User: The target is tRNA(adenine(34)) deaminase from a Chlamydiota bacterium.

Target sequence: MKVNKSTIDEGFMKIALKAAKKAFENNEVPIGAVIVDGGKIVAIGCNSCEEHQSQMYHAELVALSQKNSILTNDASIYVTHEPCPMCLGALMEAGVKKIFYGAPEPRWGCLGGVLNLKEKFNLEVQGGILEKDCIQIIQEFFKIRRKK

Starting binder: DKELEKDLKKLLKKGKKMAKETKDKEKREMILNLIDLVEKNIHEYMKDEEKRKEMKKIMRKKPKDIDDVDELIVMLLNLV

The two are predicted to dock like this:
């Protein structure tokens, strides 16, 4: 009960949150992602849109670009914020079938937010992992940005 | 700090032994992968006072008292 799949999923999400905190420190929207394949962490990414002057550098895409091999059928992603359609498309193209996220994204999210594509693409999806922490870091970031 | 580094090295050594004895292939590979990541980060983390404090909290249970593979996995996940 105390140490199970849910506990391990929270552990991977904590690592994604650490990546999100690094993005926060760099004045990036604090979203982090971890790709796990066969139980191994194969990539860690965070939002770097300001650094690269490109709206395409979402945490998910940064993590996908850093992996050094083609993913197996057992690949999962842990991302602190619900993926948008752009990132979901990239994940599916890369073969990621298991998607775990923290904070919902009601405006752009496609796995329960504005859309829910889980069943159409037969994806394994679980939201709400460390949800409060994932929401708090986003809220803190935009609170500071609003003051400026 | 020498005590923390000594405990971390003991944890990683014991973790490698526990991984060799684990029948679950996915958990074994997860442990070995996490150990590698911790080893890559340990030098940098030991330079940062805030990271040292965080690691000390994680390491409150001594390596010799850890017999559960799942407990080891959670500890390693927190140390990455």

All structures and binding effects discussed here come from computation, not measurement.

The binder's Met30 rests against target Ile8, Phe12 and Gly39, while its Val74 grazes target Val3 and Thr7. Does Met30→His + Val74→His leave binding unchanged?

Model: No, predicted binding falls sharply, and no reliable bound arrangement emerges. Both edits put a polar ring in place of a nonpolar side chain, so either could be responsible.

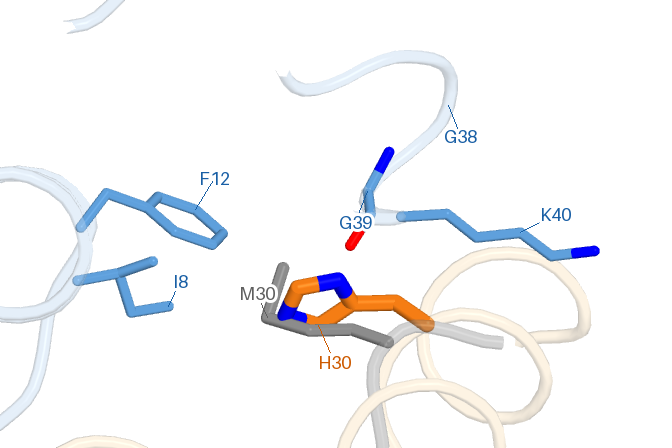
Met30→His is overlaid on the earlier pose near target Ile8, Phe12 and Gly39, with the old side chain gray, the new one orange and target residues blue. Each close-up shows one of several predicted models, with close polar atoms joined by dashes; a bond that most other predictions lack is treated as absent in the text.

User: The binder's last residue, Val80, touches target Ile15. Can I order Met30→His + Val80→Ile without worrying about losing binding?

Model: No, binding is expected to drop steeply, and the binder's placement becomes uncertain. Valine to isoleucine is conservative, which casts suspicion on histidine beside the target's hydrophobic Ile8 and Phe12.

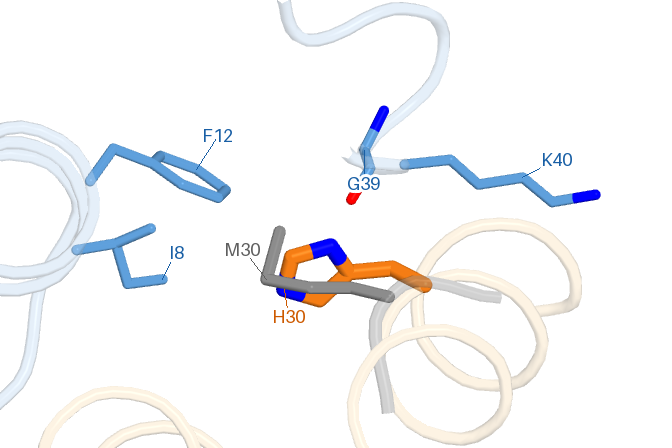
Met30→His is superimposed on the earlier pose beside target Ile8, Phe12, Gly39 and Lys40.

User: Binder Asp68, unlike Val80, has no lasting target contact. Can Asp68→Tyr + Val80→Asp be regarded as beneficial?

Model: No, it is predicted to be highly detrimental, with no clear docking position. A carboxylate beside target Ile15 may be costly, though the tyrosine could also matter.

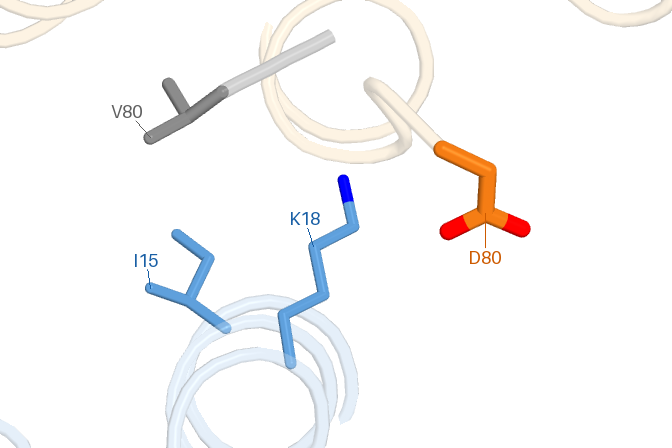
Val80→Asp is overlaid on the earlier pose near target Ile15 and Lys18.

User: Binder Glu26 touches target Gly39 and lies near the like-charged target Asp74. Binder Asn78 hydrogen-bonds to target Lys14 and, through backbone, Lys18. Would Glu26→Ser + Asn78→Trp be a stronger or a weaker candidate?

Model: Weaker, the predictions suggest. Ser26 only brushes target Gly38 and Gly39, while Trp78 lies against target Glu10, Gly11 and Lys14. Losing the asparagine's hydrogen bonds may outweigh the gains, which include a salt bridge from binder Glu54 to target Lys14.

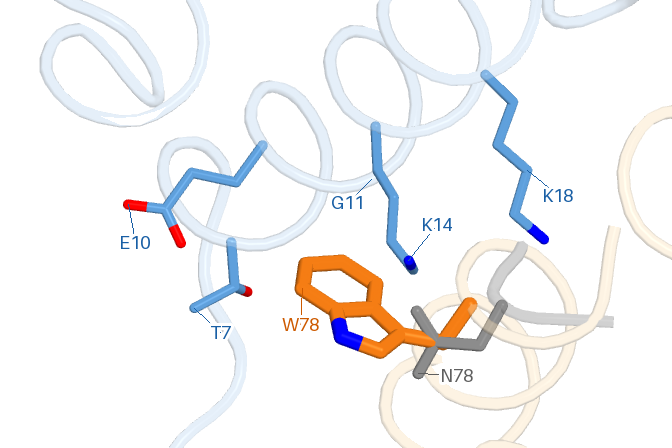
Asn78→Trp is shown with target Glu10, Gly11, Lys14 and Lys18.

User: Binder Glu29 leans on target Lys40, and binder Leu77 covers target Ile8, Gly11 and Phe12. Does Glu29→Asn + Leu77→Ile leave binding unchanged?

Model: No, modelled binding goes down. Asn29 hardly reaches target Gly38, and Ile77 meets target Gly11 and Ile15. Binder Asn78 also loses its hydrogen bond to target Lys14. The contacts given up seem to lack an adequate replacement.

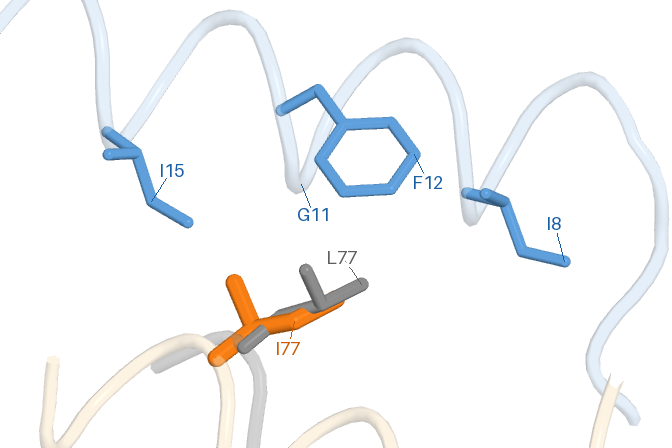
Leu77→Ile is shown with target Ile8, Gly11, Phe12 and Ile15.

User: Returning to the binder residues on target Ile8, Phe12 and Ile15, can I safely order Met30→His + Val80→Trp?

Model: No, binding is predicted to drop. In a shifted pose, His30 keeps target Ile8 and Phe12, and Trp80 contacts target Ile15 and Lys18. Binder Leu37 leaves target Ile41, and binder Leu77 leaves target Phe12, so lost hydrophobic packing may be the cost.

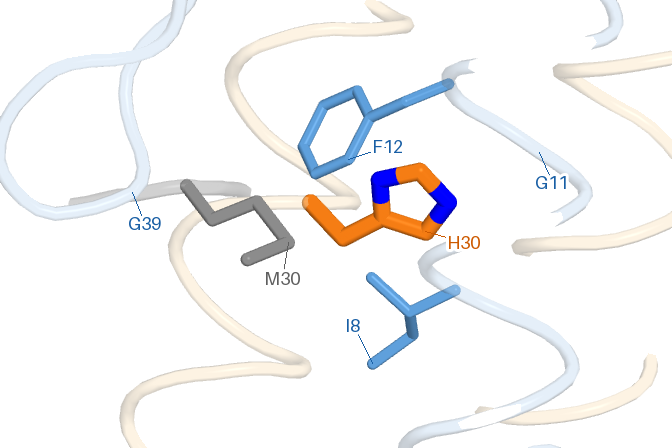
Met30→His is shown with target Ile8, Gly11, Phe12 and Gly39.

User: Binder Glu29 and Asn33 both touch target Lys40, and Asn33 hydrogen-bonds to the backbone of target Ile41. Can Glu29→Met + Asn33→Asp be considered beneficial?

Model: No, the computed effect is severely detrimental, leaving no dependable complex. Aspartate lacks asparagine's hydrogen-bond donor, which the target's strand may need, but the methionine's share is unknown.

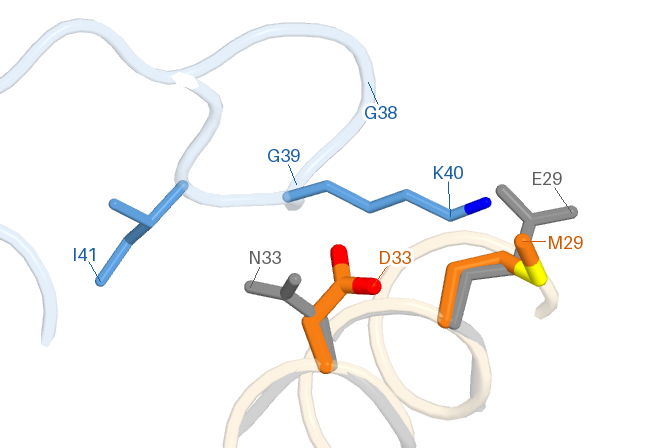
Glu29→Met + Asn33→Asp is overlaid on the earlier pose beside target Gly38, Gly39, Lys40 and Ile41.

User: Binder Ile58 makes no consistent target contact, whereas Leu77 sits on target Ile8, Gly11 and Phe12. Would Ile58→Thr + Leu77→Thr be stronger or weaker?

Model: Weaker, by prediction. Thr77 touches target Gly11 and Ile15, and Thr58 stays out of the interface. Reduced packing at position 77 may go uncompensated here, or Thr58 may unsettle the binder's third helix.

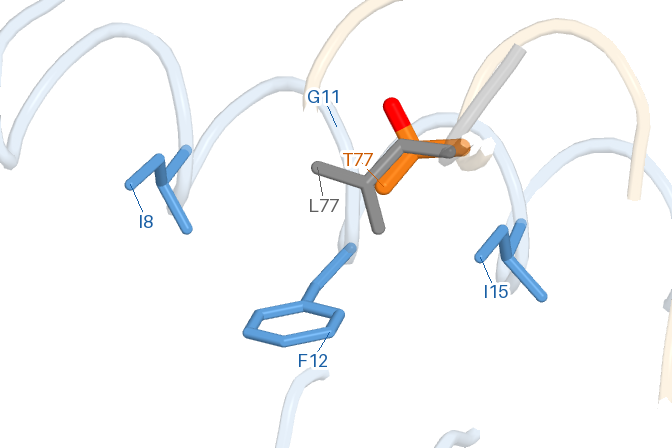
Leu77→Thr is shown with target Ile8, Gly11, Phe12 and Ile15.

User: Does Glu26→His + Leu77→Ser, changing the glutamate by target Gly39 and that same leucine, leave binding unchanged?

Model: No, computed binding goes far down, without a trustworthy pose. Serine offers little of leucine's nonpolar surface, a plausible cause that cannot be separated from the histidine's effect.

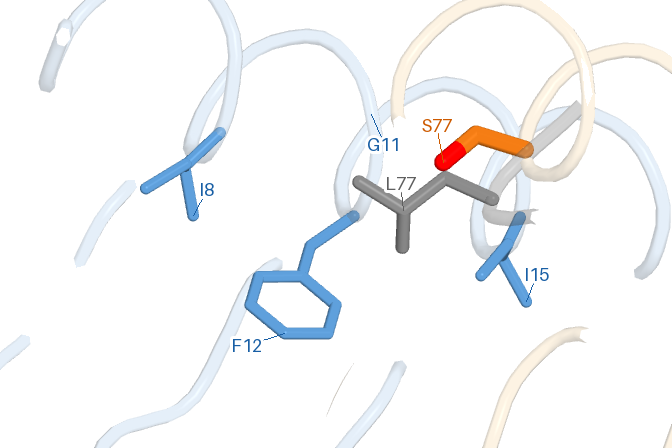
Leu77→Ser is shown with target Ile8, Gly11, Phe12 and Ile15.

User: Can I order Glu29→Asp + Asn33→Tyr, at the pair touching target Lys40, without risking binding?

Model: No, a large loss is expected, and the binder finds no convincing placement. Tyrosine may be too bulky to preserve the backbone hydrogen bond to target Ile41, and aspartate may weaken the binder's helix.

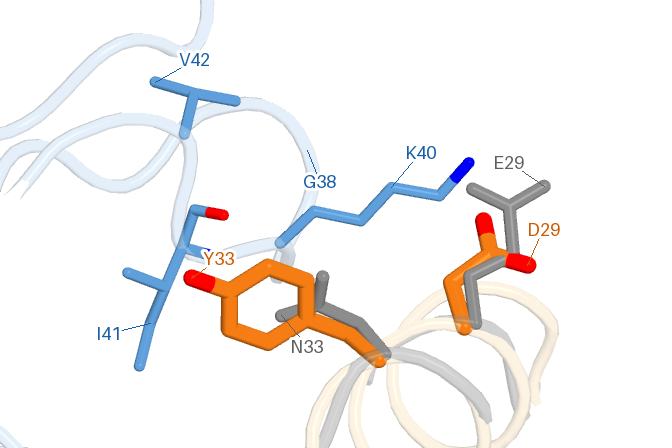
Glu29→Asp + Asn33→Tyr is superimposed on the earlier pose near target Gly38, Lys40, Ile41 and Val42.

User: Binder Asn41 has no stable partner on the target. Can Asn41→Asp + Leu77→Thr, again replacing the leucine on target Ile8, Gly11 and Phe12, be regarded as beneficial?

Model: Yes, it is predicted to be greatly beneficial, and it replaces the starting design as the running best. Asp41 forms a salt bridge with target Lys18, and Thr77 rests on target Lys14. The pose shifts, bringing binder Glu26, Lys27 and Glu29 onto target Ile8, Val3 and Gly39, respectively, and moving Glu26 away from target Asp74. Since Thr77 also appears in a weaker candidate, the new charge pair is the likelier driver, although the edits may work together.

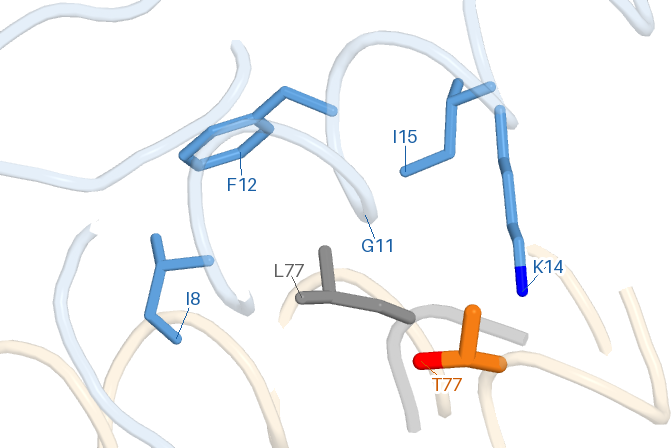
Leu77→Thr is shown with target Ile8, Gly11, Phe12, Lys14 and Ile15.

User: In this running best, Leu37 touches target Ile15, while Asp70 contacts target Lys2 and Val3 and hydrogen-bonds to the latter's backbone. Would adding Leu37→Phe + Asp70→Val make a stronger or a weaker candidate?

Model: Much weaker, the predictions indicate, with no well-defined complex. Valine's side chain cannot make that hydrogen bond, and phenylalanine may crowd the target's helix.

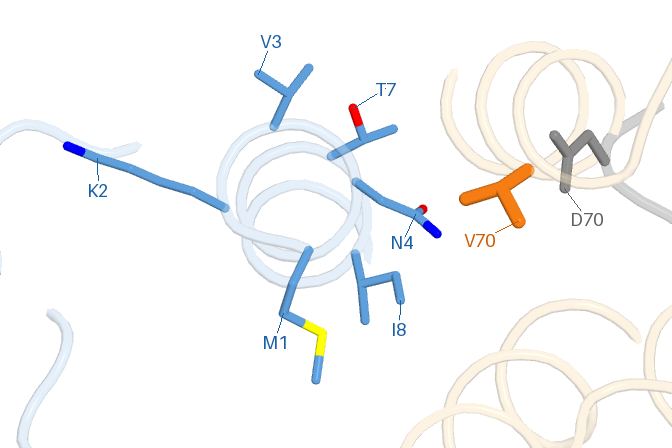
Asp70→Val is shown with target Met1, Lys2, Val3 and Asn4.

User: Binder Met30 now covers target Ile8, Gly11 and Phe12. Does Met30→Val + Asp70→Tyr, which also removes the aspartate by target Val3, leave binding unchanged?

Model: No, predicted binding drops heavily. Val30 keeps target Gly11 and Phe12 but misses Ile8, and Tyr70 hydrogen-bonds to the backbone of target Thr7 and Gly11. The binder shifts, and its Asn33 loses hydrogen bonds to the backbone of target Gly39 and Ile41, which may explain much of the decline.

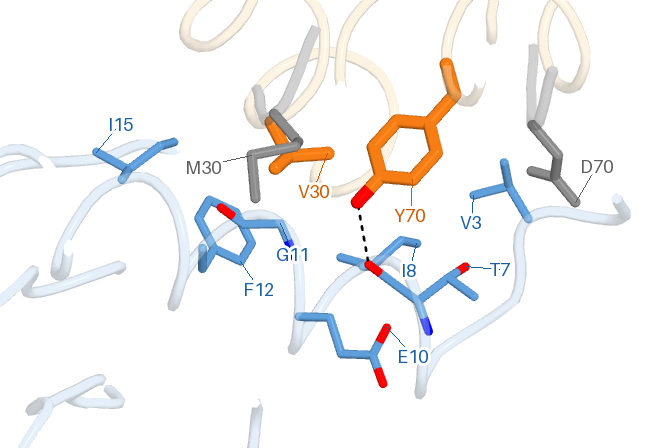
Met30→Val + Asp70→Tyr is shown near target Val3, Thr7, Ile8, Gly11 and Phe12, with the old binder overlaid on the new pose.

User: Binder Lys9 has no regular target contact. Can I order Lys9→Arg + Met30→His, replacing that same methionine, without worry?

Model: No, binding is expected to drop. Arg9 stays uninvolved, and His30 touches target Ile8 and Phe12 but not Gly11. Flexible, nonpolar methionine probably fits this patch better.

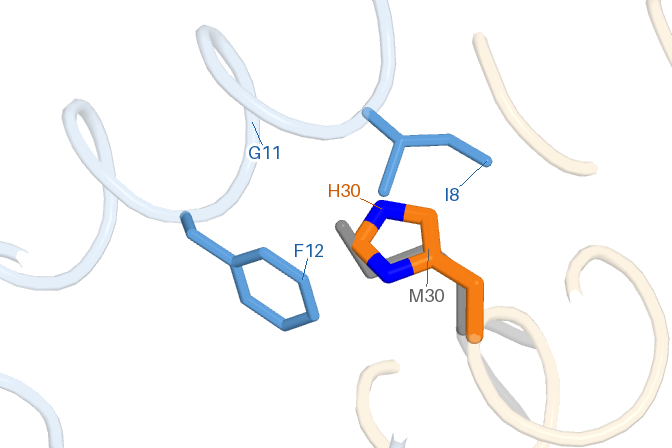
Met30→His is shown with target Ile8, Gly11 and Phe12.

User: Binder Asp41 pairs with target Lys18, and binder Ile73 touches target Val3. Can Asp41→Glu + Ile73→Trp be counted as beneficial?

Model: No, it is modelled as strongly detrimental. Trp73 spreads over target Val3, Ile8, Gly11 and Phe12, but the pose moves and Glu41 holds no salt bridge. The longer acid may fit poorly, or the large ring may push the binder out of position.

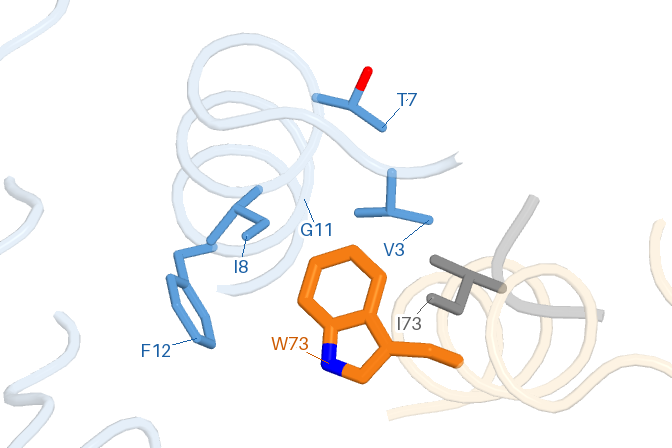
Ile73→Trp is shown with target Val3, Ile8, Gly11 and Phe12.

User: Binder Glu29 lies against target Gly39 and Lys40, and binder Leu37 against target Ile15. Would Glu29→Leu + Leu37→Val be stronger or weaker?

Model: Stronger, according to the predictions, and it becomes the running best. Leu29 rests on target Gly39, and Val37 meets target Ile15 and Lys18. Binder Asp41 adds a salt bridge to target Lys22, and binder Asn78 gains a backbone hydrogen bond with target Lys14. The smaller valine may let the helices settle closer, though neither edit is tested alone.

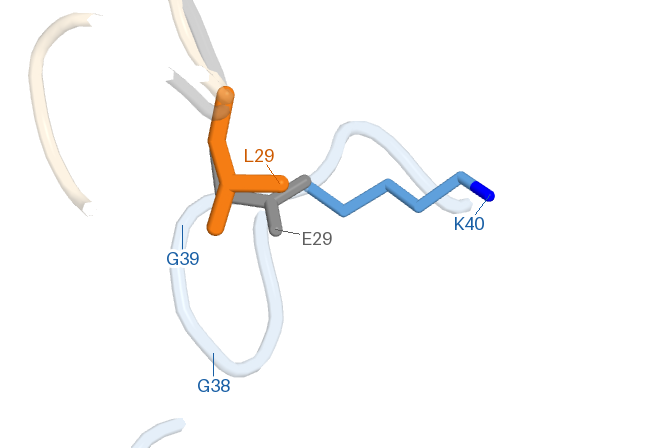
Glu29→Leu is shown with target Gly38, Gly39 and Lys40.

User: That design has Leu29 on target Gly39, while the binder's own Glu39 has no persistent target contact. Does adding Leu29→Asn + Glu39→Met leave binding unchanged?

Model: Yes, predicted binding is about the same, so the running best stays. Asn29 touches target Gly39 and Lys40 and hydrogen-bonds to the backbone of target Gly38, while binder Met39 remains unengaged. A polar contact can apparently stand in for leucine at this loop.

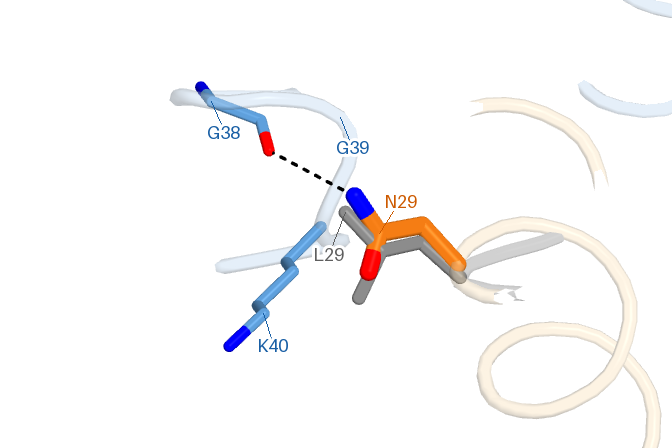
Leu29→Asn is shown with target Gly38, Gly39 and Lys40.

User: Binder Leu34 skims target Ile15, and binder Asp70 holds target Lys2 and Val3. Can I order Leu34→Gly + Asp70→Asn without losing binding?

Model: No, a steep drop is predicted, and the bound arrangement is unresolved. Glycine may destabilize the binder's second helix, while asparagine removes a charge that may suit the target's amino terminus.

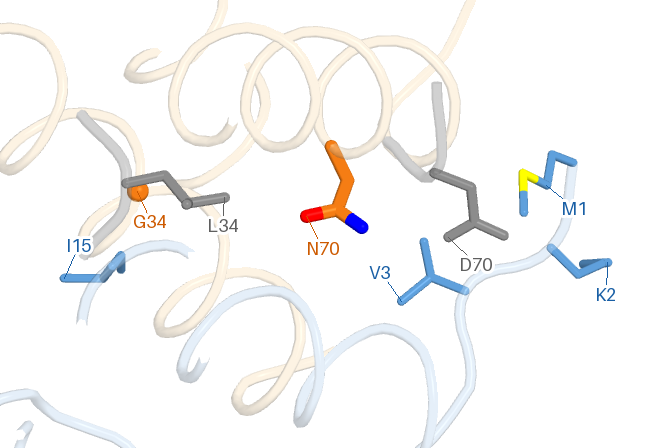
Leu34→Gly + Asp70→Asn is overlaid on the earlier pose near target Met1, Lys2, Val3 and Ile15.

User: Which design is best overall?

Model: The one carrying Glu29→Leu + Leu37→Val + Asn41→Asp + Leu77→Thr, which has a confidently modelled interface and is predicted to bind far better than the start.

Final binder: DKELEKDLKKLLKKGKKMAKETKDKEKRLMILNLIDVVEKDIHEYMKDEEKRKEMKKIMRKKPKDIDDVDELIVMLTNLV

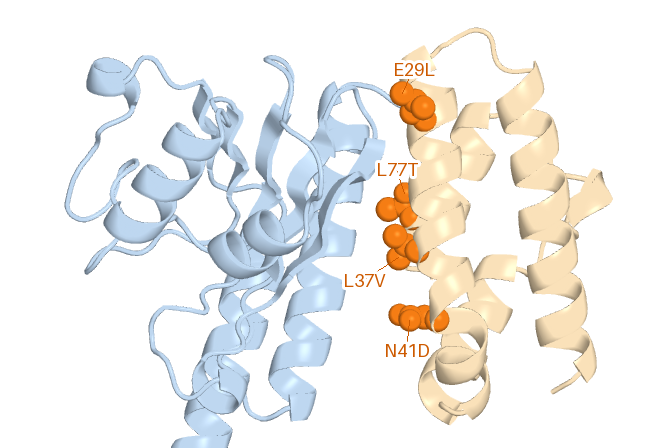
The whole final complex shows the target in pale blue, the binder in pale orange and the side chains that differ from the start as orange spheres.

User: What does this target want from a binder?

Model: The predictions favor a hydrophobic center flanked by polar anchors, though paired edits make each position's role an inference. On the binder's second helix, they favor flexible, nonpolar Met30 over target Ile8, Gly11 and Phe12, and the Asn33 amide bonding to the backbone of target Gly39 and Ile41. Further along, compact Val37 suits target Ile15 and Lys18, and the short acid Asp41 pairs with target Lys18 and Lys22.

Toward the binder's other end, they favor Asp70 at target Lys2 and Val3, and nonpolar Val80 at target Ile15. Binder position 29 accepts leucine or asparagine in the final setting, while Thr77 appears in an improvement only alongside Asp41.

They disfavor candidates with histidine or valine at position 30, replacements for Asn33 or Asp70, glycine at 34, an acid at 80, or added aromatic bulk at the interface. Extra contact is not expected to help when it costs the backbone hydrogen bonds or salt bridges already in place.